# Designing a minibinder against the CheY-P phosphatase CheX

The target is the CheY-P phosphatase CheX from Rubripirellula obstinata.

Target sequence: MTLCIDTETTVIDSIDESIREVFEMMADAVLVREGERCRVTNNQYKIDAATNGISVVMGLTGGLKGSVSLSMSDEAAMRWATALIDHQASEIDETVLDAIGELGNMVVGGAKRRLSDFALKMSLPSVIRVGVDGIAFPQSGSSIAVGYQYAGSTITVLTALQAHC

Starting binder: SVSIDIYQRDGADEDTPPFLLEFLLEFFESFPVGTKLTIKFQTGDKTVTFSAKKKASDASALFFLLLASGALEEIFN

Folding the sequences together gives this model.
Amino acid sequence: MTLCIDTETTVIDSIDESIREVFEMMADAVLVREGERCRVTNNQYKIDAATNGISVVMGLTGGLKGSVSLSMSDEAAMRWATALIDHQASEIDETVLDAIGELGNMVVGGAKRRLSDFALKMSLPSVIRVGVDGIAFPQSGSSIAVGYQYAGSTITVLTALQAHC
Amino acid sequence: SVSIDIYQRDGADEDTPPFLLEFLLEFFESFPVGTKLTIKFQTGDKTVTFSAKKKASDASALFFLLLASGALEEIFN
Repeated sequence: MTLCIDTETTVIDSIDESIREVFEMMADAVLVREGERCRVTNNQYKIDAATNGISVVMGLTGGLKGSVSLSMSDEAAMRWATALIDHQASEIDETVLDAIGELGNMVVGGAKRRLSDFALKMSLPSVIRVGVDGIAFPQSGSSIAVGYQYAGSTITVLTALQAHC
Repeated sequence: SVSIDIYQRDGADEDTPPFLLEFLLEFFESFPVGTKLTIKFQTGDKTVTFSAKKKASDASALFFLLLASGALEEIFN
């Protein structure tokens, strides 16, 4: 039996297991969780516009509906591309964008496999960069944020699920 | 003003355009009145860009949806 809160926890745990496996398998890296899971809202979440972060976002449908995003610094994204395909970049280029798209595919795909009872479908990855003039990056609805340390930087996973019960 | 660059490596599937449209509308609606959003879609050699300004009326959201829907159709075809 799964309650709405239990479903949310199950999805977050599946993503956690997936991202750890992906980084161990593809980057020979052990991710370290940062802090506790926290619920975020539009008014409480802010991306530092001066940091120029990069995100990959994927939608989920099927037995549940929602989205998963992975956000990181430009440096972390470039380090991932180096780890994945030995690509050396000094700035975000198309190869790094492709590598981040593949990170999204592997993490969400791994979570989908762990959630087979939900018969999920996932969208293609969308790699997003936001340029703002001092405006905080808004966050839709209610999301669960989980942070991971990778190579001295933080990767933030945001999971937003629509009500399912 | 806010600029959003969206990179899409692969072509269309049935799930991505509806998801992106819903995502972008929610994003547009979250900004204060007066905000100008510029959206750039890029896939391979194709690029589509549009802008819309957040206004107090629901008409600006409808206008944004029409622009976003057209841009997604262009980039995925």

None of these binders has been made or assayed; all structures and binding effects are computed predictions.

## The first strand and its neighbors

The first variant carries Y to S at position 7, F to V at position 19 and E to A at position 22. The modelled interface deteriorates. Binder Y7 lies against target E94, L97, D98 and V127, hydrogen bonding to both acids, whereas serine keeps only the backbone bond to V127. In the binder's first helix, valine gives up F19's packing on target V57, M58 and S67, and alanine loses the salt bridge to target K65. The pose shifts, and the blame cannot be divided.

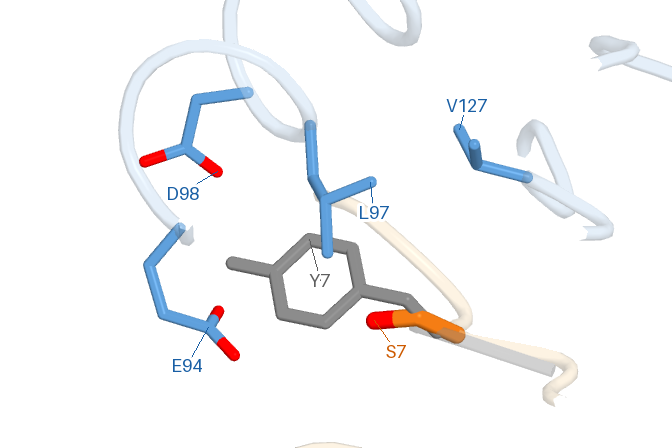
Y to S at position 7 beside target E94, L97, D98 and V127, with the old side chain gray, the new one orange and target residues blue. Here and below, any dashes link polar atoms that lie close in one sampled model; only those that persist from model to model count as bonds in the text.

Next come S to P at position 3, A to M at position 12 and E to D at position 26. The predicted effect is positive, and this variant becomes the incumbent. Proline retains the strand's backbone bond to target G131 and adds packing there. The shorter acid, D26, hydrogen bonds to target S140, while M12 only grazes target L124. Either new contact may help.

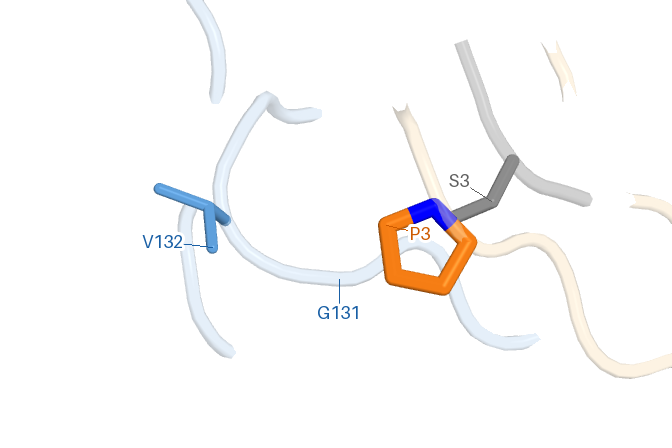
S to P at position 3, with target G131 and V132.

D to Q at position 15 leaves predicted binding about the same, so the incumbent stays. A faint contact with target K121 gives way to packing on target S123, apparently an even trade.

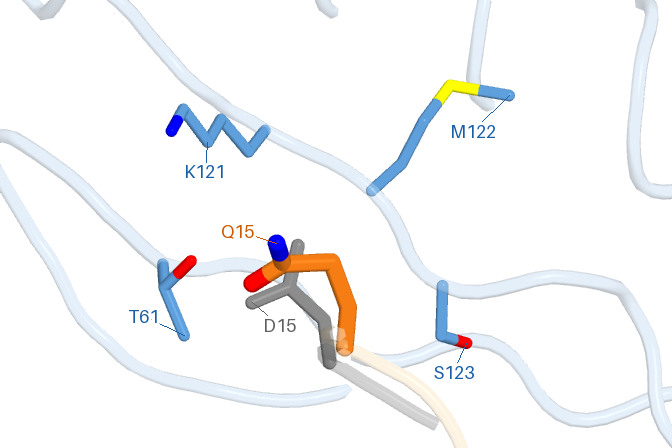
D to Q at position 15, with target K121, M122 and S123.

Combining Y to N at position 7, R to Y at position 9 and P to N at position 32 is predicted to impair binding severely. No reliable pose emerges. The mutations remove both the binder's Y7 ring and R9's salt bridge to target E102, plausibly costlier losses than P32, which has no stable contact.

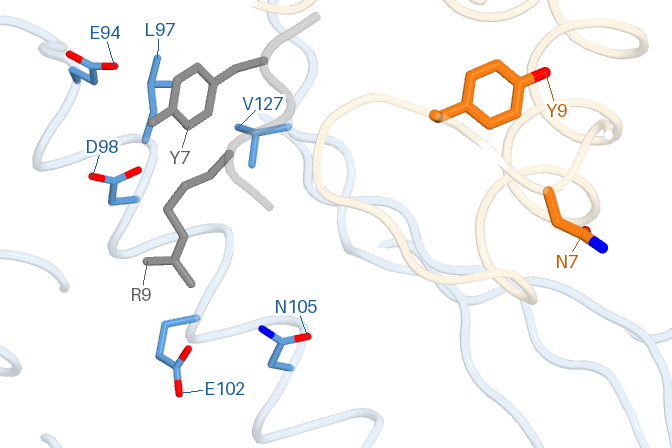
Y to N at position 7 and R to Y at position 9, overlaid on the incumbent's pose near target E94, L97, D98 and E102.

## The helix face and the strand beside it

With D to K at position 13, F to M at position 19 and F to W at position 23, the binder is predicted to bind more weakly. Tryptophan preserves F23's contacts with target V57, I128, F137 and P138. Methionine, however, keeps only target G59 among F19's partners, and K13 scarcely reaches target L124. A flexible chain may cover the surface around G59 less well than a flat ring does.

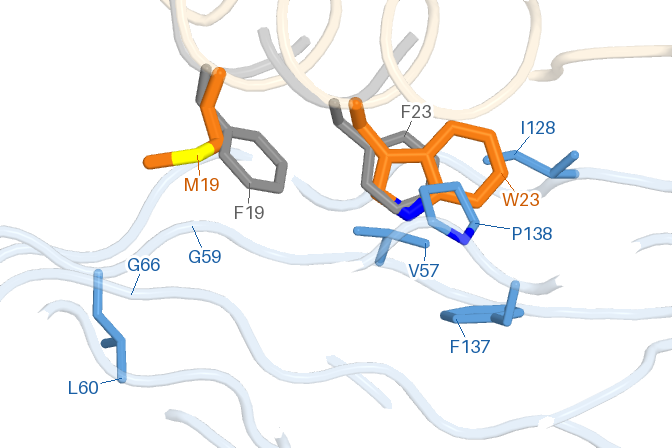
F to W at position 23 and F to M at position 19, with target V57, G59, I128, F137 and P138.

For I to V at position 6, the predicted effect is neutral, and the mutation is not adopted. Both branched side chains pack on target I128, so isoleucine's extra carbon seems dispensable.

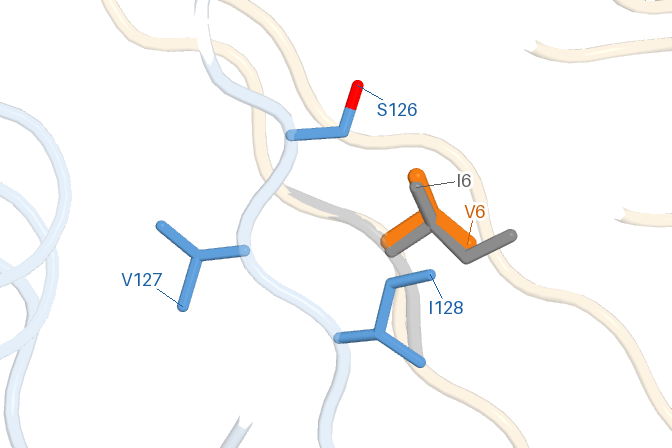
I to V at position 6, beside target S126, V127 and I128.

The following variant has E to D at position 14, L to Y at position 20 and P to K at position 32. Its modelled interface deteriorates sharply. Tyrosine gains packing and a hydrogen bond with target S126, but D14 loses E14's salt bridge to target K121, and K32 makes no lasting contact. Binder Q8 and T16 also lose hydrogen bonds to the target backbone at P125 and L124. The bulkier Y20 may disturb its neighbors' fit.

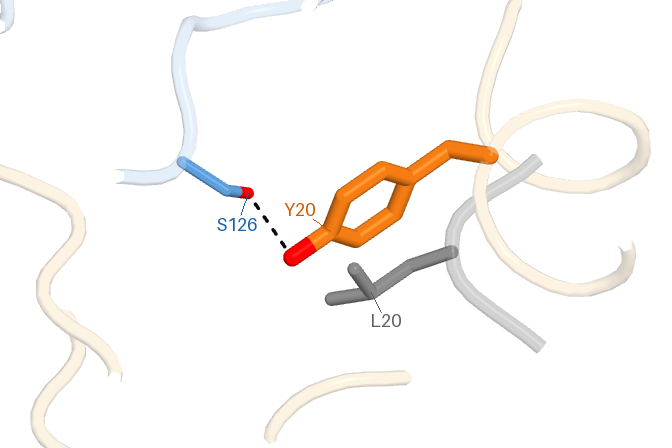
L to Y at position 20, with target S126.

I to V at position 6 returns alongside R to K at position 9 and T to R at position 43. Together they are predicted to boost binding, and all three enter the incumbent. Lysine keeps the salt bridge to target E102, V6 still meets target I128, and binder I4 now packs on target V130. R43 stays clear of the target. Since the valine was neutral alone, the other mutations or the combination probably matter, though the contacts do not settle how.

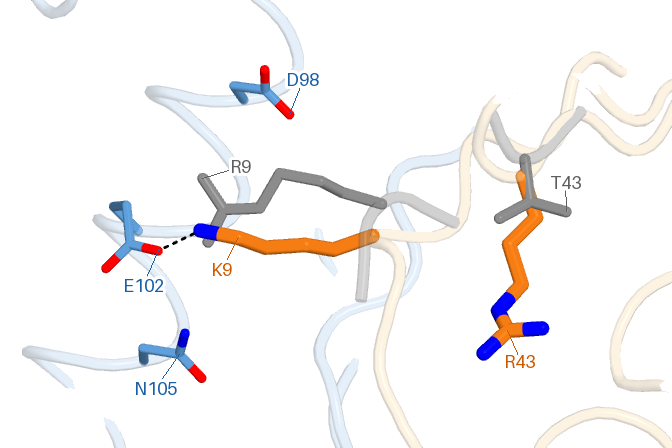
R to K at position 9 and T to R at position 43, with target D98, E102 and N105.

A strongly negative predicted effect follows from V to N at position 6, L to T at position 20 and F to W at position 27. The binder cannot be placed with confidence. In the incumbent, V6 contacts target I128, L20 contacts target S126, and F27 rests on target V130, I135 and P138. Adding polarity and bulk to this largely hydrophobic face could spoil it in several ways.

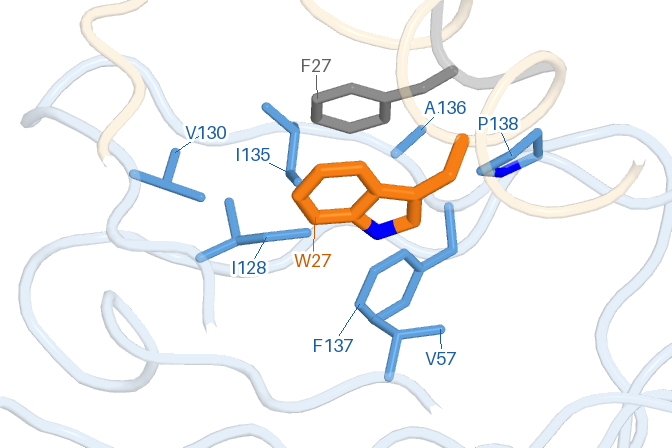
F to W at position 27, with target I128, V130, I135 and P138.

## The binder's N-terminal tip and first helix

P to E at position 3, D to E at position 26 and F to Q at position 31 leave the modelled interface about as good as before, and the incumbent stands. The backbone bond to target G131 survives, E26 trades the bond to target S140 for packing on P138, and Q31 loses contact with target I135. A new salt bridge from binder K9 to target D98 may offset the losses.

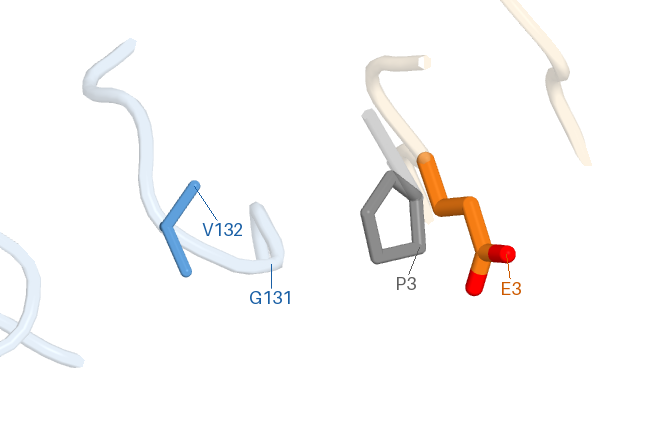
P to E at position 3, with target G131 and V132.

The variant with V to F at position 2, E to W at position 14 and D to S at position 26 is predicted to bind much more weakly. F2 packs on target I135 in place of V132, W14 cannot form the salt bridge to target K121, and S26 loses the bond to target S140. That bond was just given up without net harm, which casts more suspicion on positions 2 and 14.

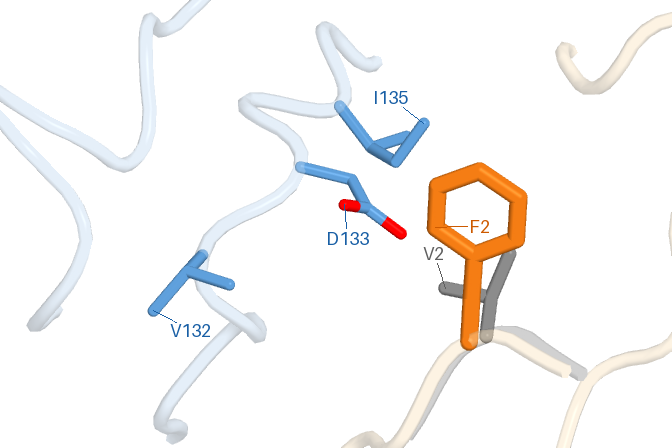
V to F at position 2, with target V132, D133 and I135.

Taken together, V to W at position 2, Y to I at position 7 and F to T at position 19 are predicted to diminish binding greatly. The modelling finds no trustworthy arrangement. Neither isoleucine nor threonine offers a broad aromatic face, and isoleucine cannot supply Y7's hydrogen bond to target D98. Tryptophan may also be too large beside target V132.

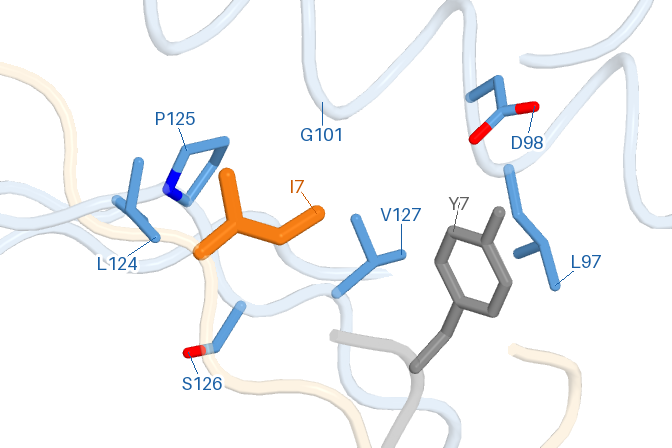
Y to I at position 7, superposed on the incumbent's pose near target L97, D98 and V127.

Another variant pairs Q to E at position 8 with F to I at position 19 and E to L at position 22. The predicted effect is heavily negative. E8 still bonds to target S126 but loses the bond to the target's P125 backbone, probably because a carboxylate cannot donate a hydrogen bond as an amide can. I19 retains only target G59, L22 makes no stable contact, and binder Y7 loses its bond to target D98.

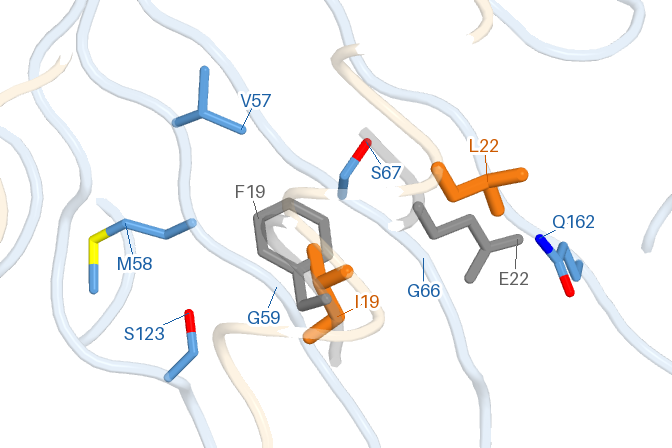
F to I at position 19 and E to L at position 22, with target V57, M58, G59, S67 and Q162.

Changing D to M at position 13, F to N at position 19 and L to S at position 20 is predicted to impair binding substantially. M13 still packs on target L124, but N19 merely brushes target G59 and S123, and S20 only skims S126. These small polar side chains probably leave the helix face underfilled.

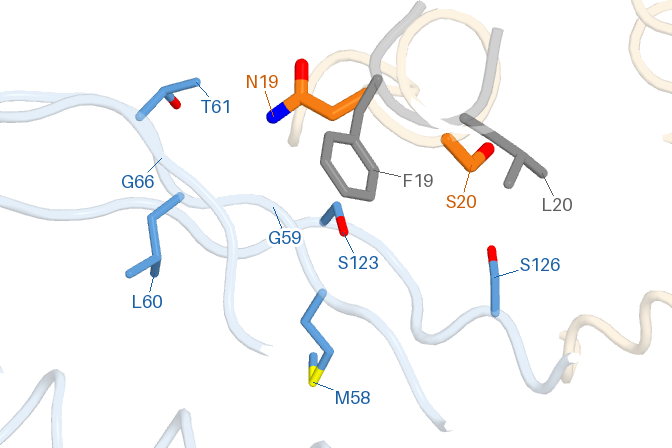
F to N at position 19 and L to S at position 20, with target M58, G59, S123 and S126.

## The second helix and the loop after the first strand

G to D at position 70 is predicted to improve binding, and the mutation joins the incumbent. Neither residue contacts the target, yet binder Q8 gains packing on target S126, while K9 gains a salt bridge to target D98 and packing on G101. The effect appears indirect. Replacing a flexible glycine might steady the binder's second helix, but the contacts do not establish this.

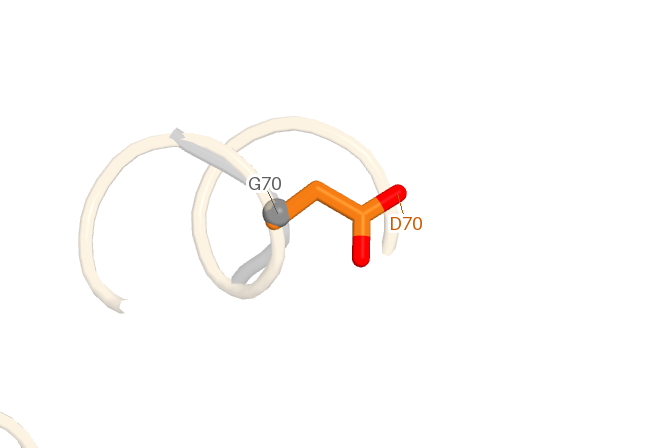
G to D at position 70, with no target residue near enough to draw.

With D to K at position 10, the modelled interface deteriorates. The aspartate only grazes target L124, and the lysine makes no stable contact. Next door, binder K9 loses its packing and salt bridge with target D98, and Q8 stops packing on target S126. The charge reversal may unsettle the loop that positions them.

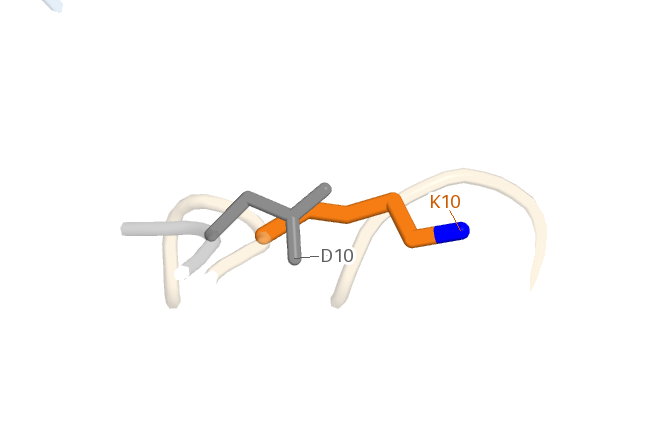
D to K at position 10, with no target residue within drawing range.

When D to K at position 10 is joined by G to K at position 11 and D to Q at position 15, predicted binding is greatly diminished. None of the new residues holds a target contact, and D15's salt bridge to target K121 is gone. Binder K9 loses its links to target D98, G101 and the P125 backbone. Glutamine was tolerated in an earlier incumbent, so a run of lysines and the lost glycine may be distorting the loop.

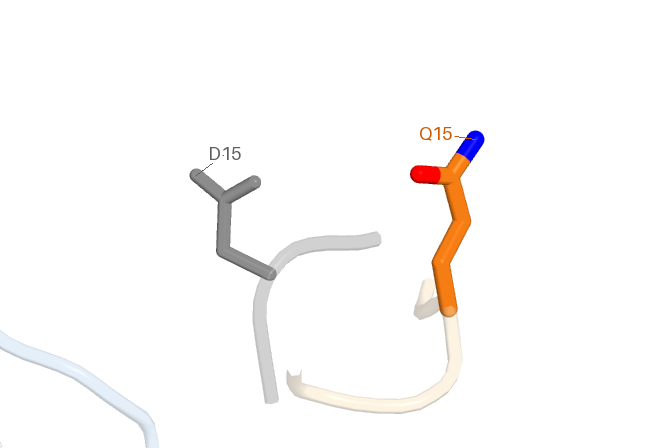
D to Q at position 15, with the incumbent laid onto the variant's pose and no target residue close enough to show.

## The whole interface

The best design is the variant that introduced D70. It also carries P3, V6, K9, M12, D26 and R43, and is predicted to bind far more tightly than the starting binder, with a confidently modelled interface.

Final binder: SVPIDVYQKDGMDEDTPPFLLEFLLDFFESFPVGTKLTIKFQRGDKTVTFSAKKKASDASALFFLLLASDALEEIFN

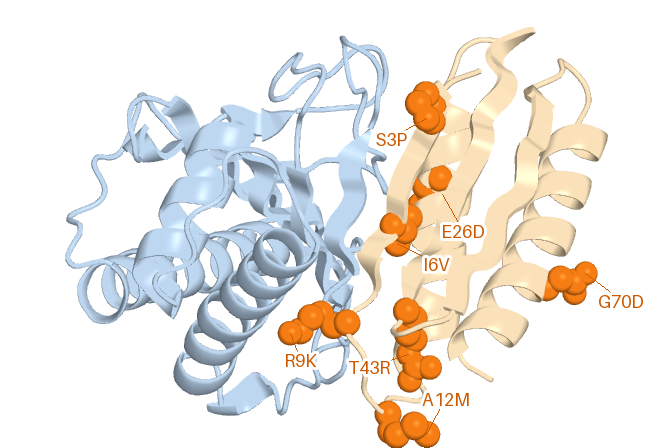
The final complex, with the target pale blue, the binder pale orange and side chains that differ from the start as orange spheres.

The predictions favor a binder strand that pairs through its backbone with target V127, R129 and G131. Along it, they favor valine at position 2, a branched hydrophobic residue at 6, tyrosine at 7 against target L97 and D98, and an amide at 8 for the target's P125 backbone. A positive residue at 9 suits the target's acidic D98 and E102.

On the binder's helix, the predictions favor F19 over target V57, M58, G59 and S67, leucine at 20 against S126, and aromatic rings at 23 and 27 on the hydrophobic surface from I128 to P138. Every variant replacing binder Y7, F19 or L20 fares worse, although other mutations always accompany those changes. Binder positions 3 and 26 seem more forgiving.

Away from these anchors, the predictions favor aspartate at 70 and an acidic binder loop near target K121. They argue against lysine at 10 and, less directly, against bulky aromatics at 2, losing E14, or shrinking the anchoring rings.